The target is the YjbR protein from Thermomonospora: MSYEGRHAAGKSDQSVPTGDRRTFLAVLDEVVRSRPGLACGIVTRQGVPVLHVINAEMPRYGTEVGADFADGDWWYTWAVSGDRIGPVGDAEGARNALVRALKANGWTR

The starting nanobody, numbered sequentially like the target: QVQLVESGGGLVQPGGSLRLSCAASGRQFKYSAMNWVRQPPGKGLEWVSGIEAKGSEETYADSVEGRFTIIRDNDKKMVYLQMTSLKTEDTAVYYCALTFLNRQKFDYEGQGTQVTVSS

Modelled complex:
């Protein structure tokens, strides 16, 4: 018997809070979209949702934000580096970091 | 100076199709990535899709993946958004935006093109 059959039996394994990641990103999406000048949308990369954000006036400046669990808490993170932006309870702080990063004209290259 | 003109919007039933066009003027078009963004009624801007200058890489928001296709024609300086299986939540004003336009405002502040999906 192989473990491949356990996938069907393991549907309840989704007790891991993957829905929390999408929920936290949806909160940030709403907060970011409340301000003119940025555009964003959730995109799934290899089964993991991230928030894609661009500067609507200068769309060459863009980044992606994840939500990751570390050190007992959930964090918004820069998706490429994994570096923390701030706790998911502070979506406004994460929005401010996005505004700075995407208006920093080439600093994030 | 580059100008962008969106067209092709309209009223369509759920499940229908539309093709949006973005006509660009200016010599820098072929070096620019292009994006479609949309603004649903009473909501902020949603990024929908992007395509690199060479046309070799397309990306889509989850909300439209599998239903929308972004296409560019550098000879005609056109970008298209082929939309199929339209849903009521696709109702929005759609704008195209050039990635190369440094600090010039050439985005959703103009006309855009209205897409309304209603039964």
């Amino acid at each position: 018997m192989s473990y491949e059959g356990r996938h069907a039996a393991g549907k309840s394994d989704q007790s891991v809070p993957t829905g929390d990641r999408r929920t936290f990103l949806a909160v940030l999406d709403e907060v970011v979209r409340s301000r003119p000048g940025l555009a964003c949308g959730i995109v799934t990369r290899q089964g993991v949702p991230v928030l894609h954000v661009i500067n609507a006036e200068m769309p060459r400046y863009g980044t992606e934000v994840g939500a990751d669990f570390a050190d007992g808490d959930w964090w918004y993170t820069w998706a490429v580096s994994g570096d923390r932006i701030g706790p998911v309870g502070d979506a406004e702080g994460a929005r401010n970091a996005l505004v700075r990063a995407l208006k920093a004209n080439g600093w994030t290259r | 100076q580059v100008q962008l003109v969106e067209s092709g919007g309209g009223l369509v039933q759920p499940g229908g199709s539309l093709r949006l066009s973005c006509a660009a003027s200016g010599r820098q078009f072929k070096y620019s990535a292009m994006n479609w963004v949309r603004q649903p009624p009473g909501k902020g801007l949603e990024w929908v899709s992007g395509i690199e200058a060479k046309g070799s890489e397309e990306t889509y928001a989850d909300s439209v993946e599998g239903r929308f296709t972004i296409i560019r024609d550098n000879d005609k300086k056109m970008v298209y958004l082929q939309m199929t299986s339209l849903k009521t939540e696709d109702t929005a004003v759609y704008y195209c935006a050039l990635t190369f336009l440094n600090r010039q405002k050439f985005d959703y502040e103009g006309q855009g093109t209205q897409v309304t999906v209603s039964s």

All structures and binding verdicts here are computed, not measured.

The first trial is T59L, just past the binder's CDR2 loop, and the predicted verdict is an impaired binder. Thr59 only grazes the target's Arg45, and with the larger, hydrophobic leucine there, the nanobody cannot be placed reliably.

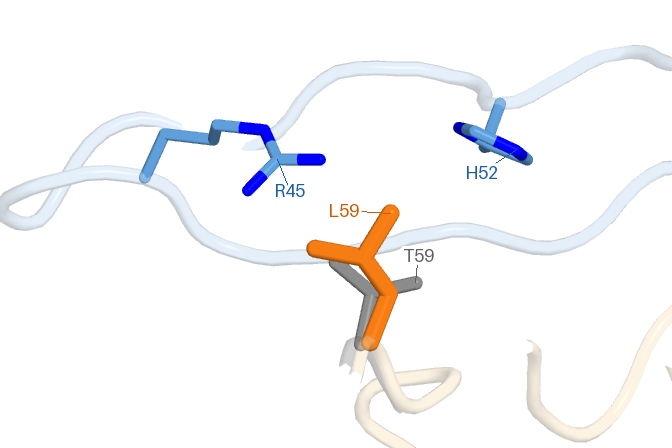
T59L overlaid on the parent's pose near target Arg45 and His52, with the old side chain gray, the new one orange and target residues blue. Throughout, dashed lines are the polar contacts of just the one model drawn; the description keeps to bonds found in a majority of the models.

In silico, K30R with L98R should lower affinity. In CDR1, Lys30 has no stable contact, while Leu98 in CDR3 brushes target Pro59. The variant has no clear binding mode, and this trial cannot separate the two mutations.

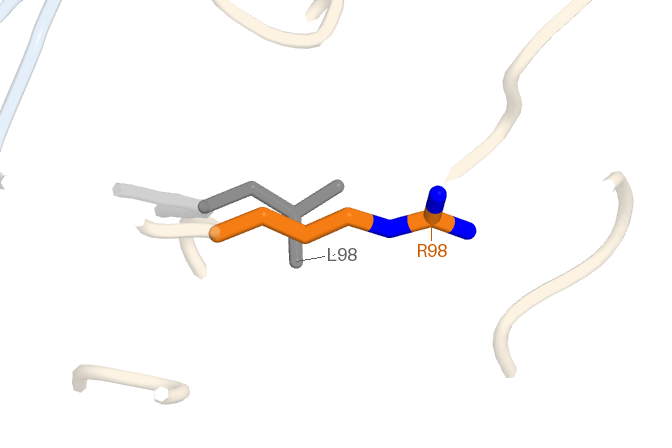
L98R, with no target residue near enough to draw.

One would expect the CDR3 pair R103Y and Y108I to bind more weakly than the parent. Arg103 has no regular partner, but Tyr108 rests against target Ala56. Losing that aromatic surface may be why the pose becomes uncertain.

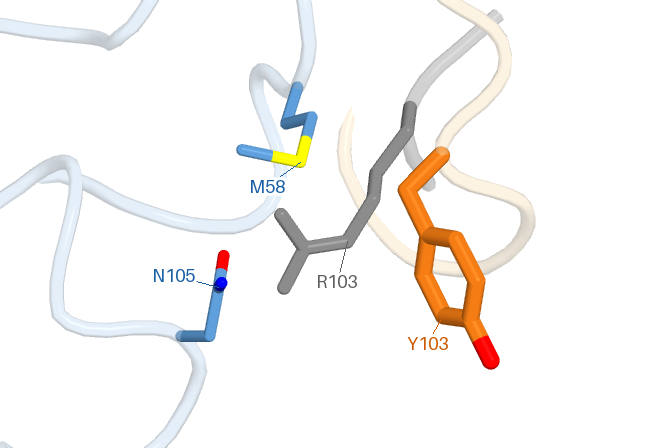
R103Y overlaid on the parent's pose, near target Met58 and Asn105.

Checked in silico, T59V with N102H looks like a wash. Val59 trades a glancing contact with target Arg45 for packing on Val43. In CDR3, Asn102 skims target Glu57 and Met58, whereas His102 skims Arg60. Binder Glu46 gains a salt bridge to target Arg33, yet the parent stays.

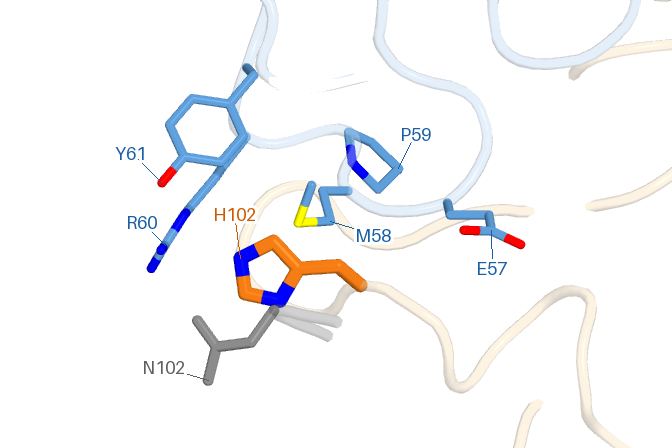
N102H beside the target loop from Glu57 to Tyr61.

For R103F with K105Q, the computed verdict is weaker binding. Neither original CDR3 residue holds the target steadily, so lost contacts do not explain why this less positively charged variant lacks a dependable pose.

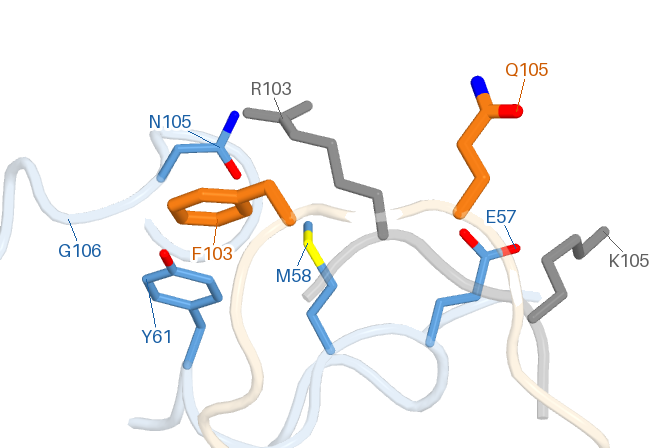
R103F and K105Q overlaid on the parent's pose, near target Glu57, Met58 and Tyr61.

T59V alone is predicted to lower affinity. Threonine's light touch on target Arg45 gives way to an uncertain placement. The valine packing seen earlier may therefore depend on having His102 in the binder.

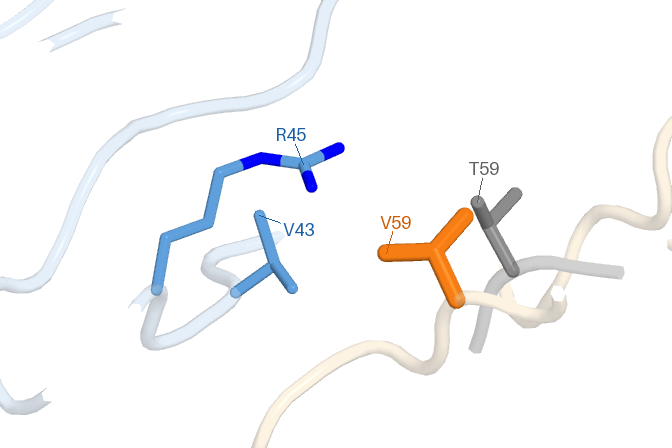
T59V with target Val43 and Arg45.

With N35Y and D107L, one would expect a looser hold than the parent's. Asn35, just after CDR1, lightly meets target Ile54 and Pro59, and Asp107 in CDR3 grazes target Glu57. No convincing pose emerges, perhaps because of tyrosine's bulk or the lost charge.

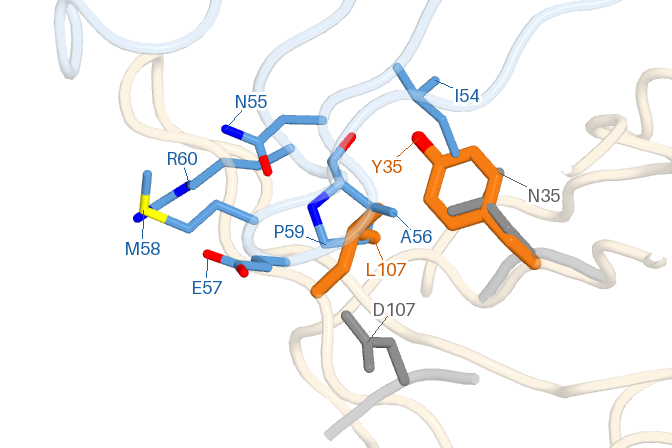
N35Y and D107L overlaid on the parent's pose, along target Ile54 to Arg60.

Modelled next, F106G in CDR3 looks like a large upgrade and becomes the parent. Neither phenylalanine nor glycine makes a stable contact, but binder Ala97 now packs against target Pro59. Removing the ring and freeing the backbone plausibly lets CDR3 settle against the target loop.

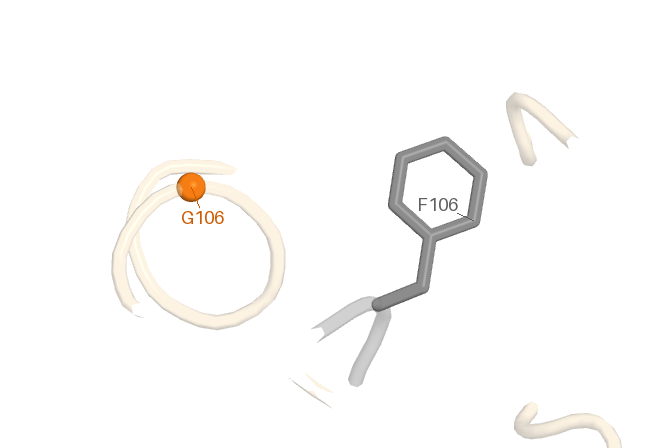
F106G, with the old binder overlaid on the new pose and no target residue in range.

L98R with R103F is judged a greatly impaired binder in the prediction. The parent's Leu98 just reaches target Pro59 and its Arg103 has no steady partner, yet replacing both leaves no trustworthy pose. Such slight contacts do not account for the drop.

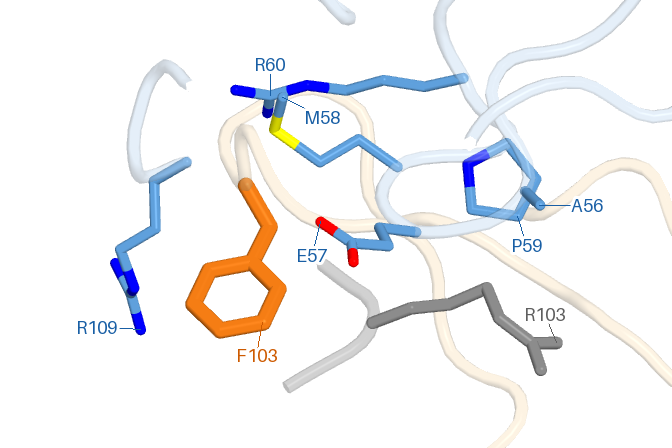
R103F overlaid on the parent's pose, near target Ala56 to Arg60 and Arg109.

In silico, T59S with N102I should reduce affinity. In this parent, Thr59 packs against target Val43; serine, one methyl group smaller, only brushes Arg45. Ile102 adds a faint touch on target Met58 to asparagine's on Arg60. Binder Leu45 gains a backbone hydrogen bond to target Arg33, but binder Ala97 leaves target Pro59, so lost packing may outweigh the gain.

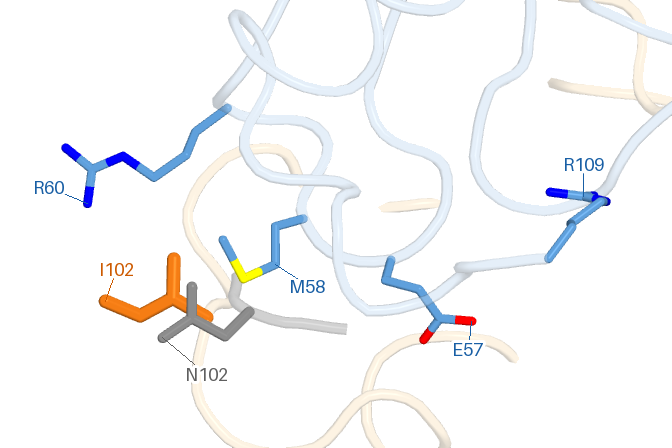
N102I with target Glu57, Met58, Arg60 and Arg109.

One would expect Y31L in CDR1 with G55P in CDR2 to bind more tightly, and both are carried forward. Neither position engages the target steadily, before or after. However, the backbone of binder Leu45 gains hydrogen bonds to target Arg33 and the Cys40 backbone. The effect seems indirect, perhaps through loop shape, and neither mutation can take sole credit.

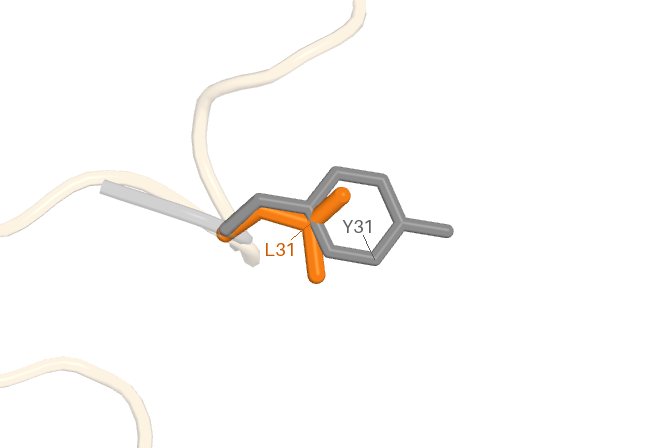
Y31L, with no target residue close enough to show.

Checked computationally, T59W with R103F looks like a major downgrade. Thr59 and Arg103 lightly touch target Arg45 and Arg60, respectively. With bulky aromatics in their place, the pose is unresolved, possibly because these peripheral sites accommodate rings poorly.

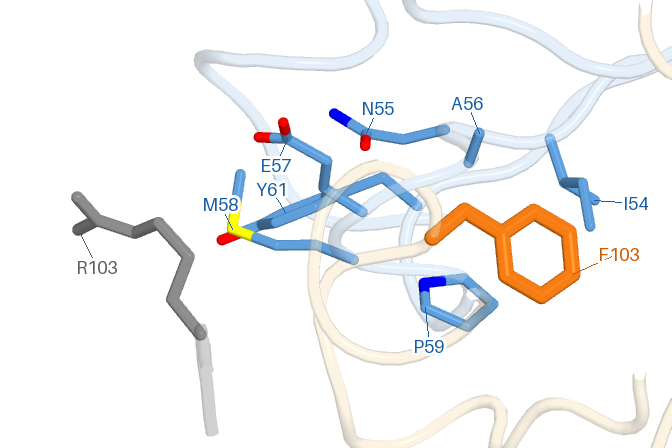
R103F overlaid on the parent's pose, near target Ile54 to Pro59 and Tyr61.

For L98R alone, the predicted verdict is a severely impaired binder. Arginine grazes target Pro59 just as leucine does, but binder Leu45 loses its backbone bond to target Cys40. A long, charged side chain at the base of CDR3 may disturb how the nanobody sits.

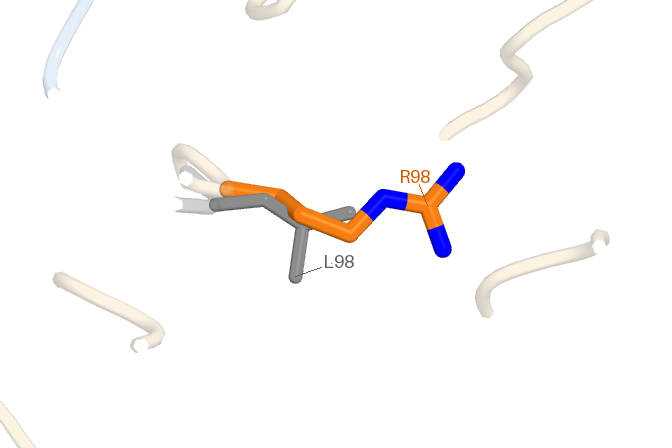
L98R, with no target residue within drawing distance.

In silico, D107P should leave affinity about the same, and the parent stays. Proline packs against target Glu57, which aspartate only skims, and binder Glu46 gains a salt bridge to target Arg33. Binder Gly44 and Leu45 lose their backbone bonds to that arginine, so the changes may cancel.

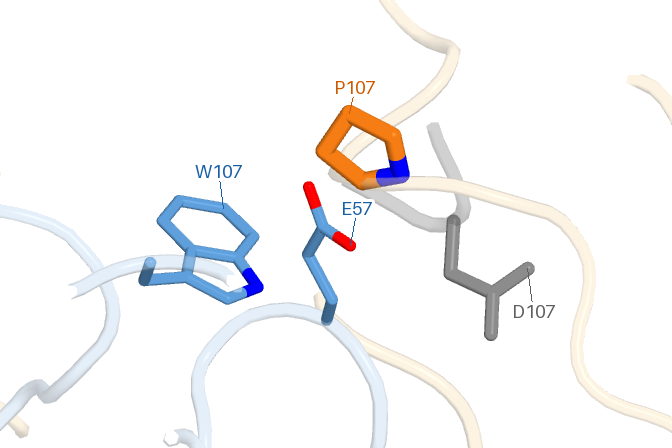
D107P near target Glu57 and Trp107, with the old binder overlaid on the new pose.

F29S with R103S is expected to bind more tightly and becomes the parent. Position 29 in CDR1 has no stable contact either way, and Ser103 gives up arginine's faint touch on target Arg60. Binder Thr99 stops packing against that residue, while binder Asp107 gains packing on target Met58. The small serines may let the loops rearrange, though their contributions cannot be separated.

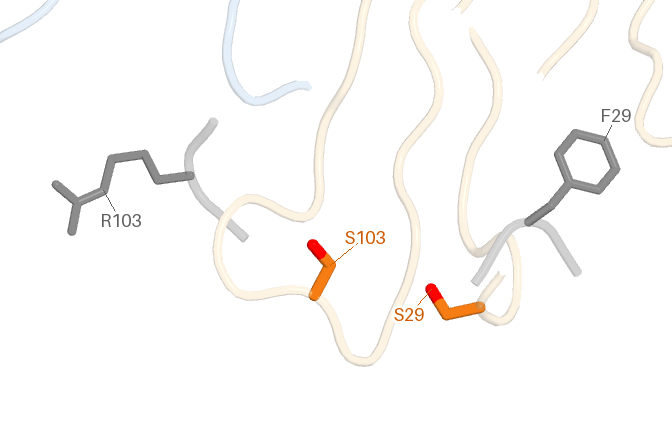
F29S and R103S, with the old binder overlaid on the new pose and no target residue in range.

Modelled together, E52N and D107T look like a steep downgrade. Position 52 in CDR2 has no steady contact in either form. Asp107, however, now packs against target Met58 and Pro59 and forms a salt bridge with Arg60, whereas neutral threonine merely brushes Glu57 and Pro59. That loss is the likeliest cause.

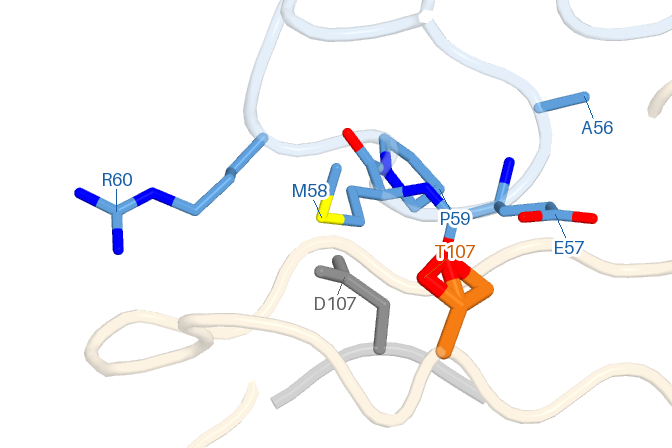
D107T beside target Ala56 to Arg60.

The computed verdict on N35M is much weaker binding. Asn35 sits against target Ile54, while the longer methionine meets Pro59 instead. The pose shifts and binder Trp47 loses its packing on target Ala39, suggesting there is little spare room here.

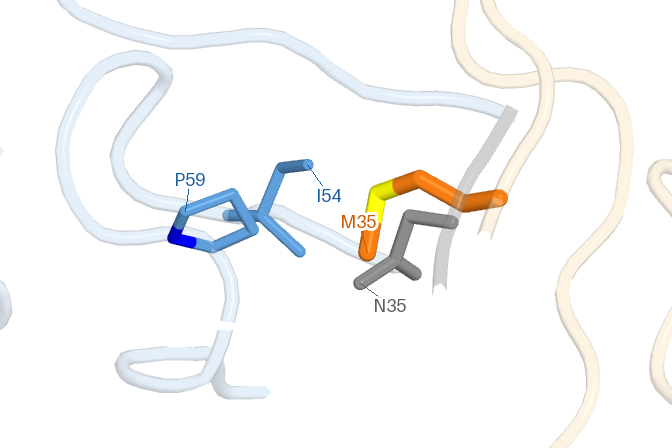
N35M with target Ile54 and Pro59.

In silico, K54T with D107T should lower affinity. Binder position 54, in CDR2, has no regular partner before or after. Thr107 again forfeits the packing and the salt bridge to target Arg60, and only grazes Glu57. Binder Thr99 regains packing on target Arg60, apparently too little to compensate.

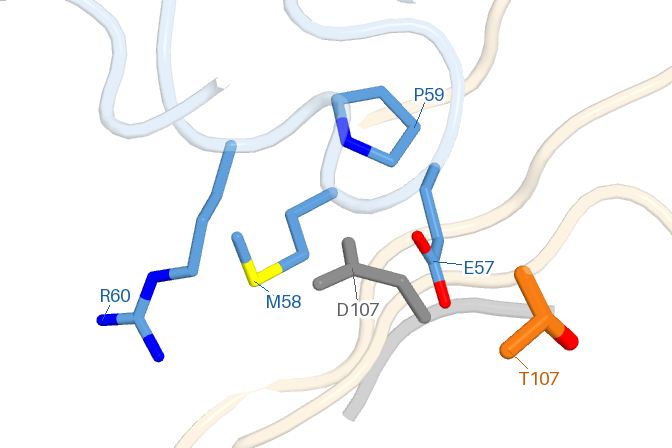
D107T with target Glu57, Met58, Pro59 and Arg60.

The best design overall, predicted to bind far better than the start, carries F29S, Y31L, G55P, R103S and F106G: QVQLVESGGGLVQPGGSLRLSCAASGRQSKLSAMNWVRQPPGKGLEWVSGIEAKPSEETYADSVEGRFTIIRDNDKKMVYLQMTSLKTEDTAVYYCALTFLNSQKGDYEGQGTQVTVSS

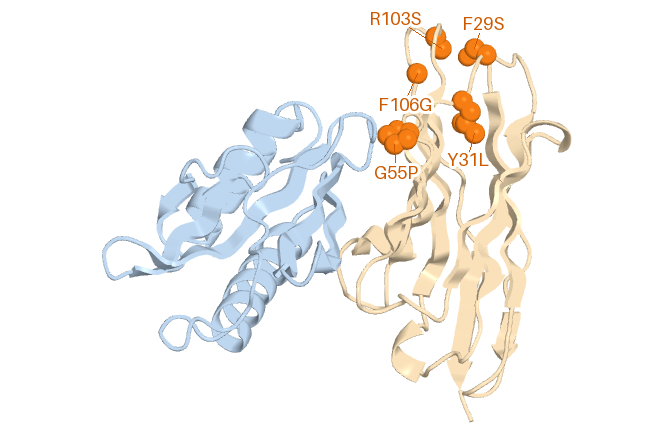
The final complex, with the target pale blue, the binder pale orange and side chains that differ from the start as orange spheres.

The predictions favor a binder anchored through its framework. In the confidently modelled final interface, the binder's aromatic Trp47 packs against target Ala39, Cys40, His52 and Ile54. The backbones of binder Gly44, Leu45 and Trp47 supply hydrogen bonds to target Arg33 and Cys40. The binder's acidic Asp62 pairs with target Arg22 and hydrogen-bonds to Ile42 and Thr44. These binder positions are never mutated, so their case rests on contacts alone.

Around that anchor, the predictions favor a compact asparagine at binder position 35 against target Ile54 and, in the final setting, aspartate at 107 facing target Arg60, which also bonds to the backbone of binder Lys105. They favor glycine at 106, along with the pairs Leu31 with Pro55 and Ser29 with Ser103, although none contacts the target steadily. They also favor keeping Thr59 and Leu98, and avoiding arginine at 98, larger side chains at 35 and threonine at 107. That threonine, like aromatics at 103, is tested only alongside other mutations, but every variant carrying either is predicted to bind worse.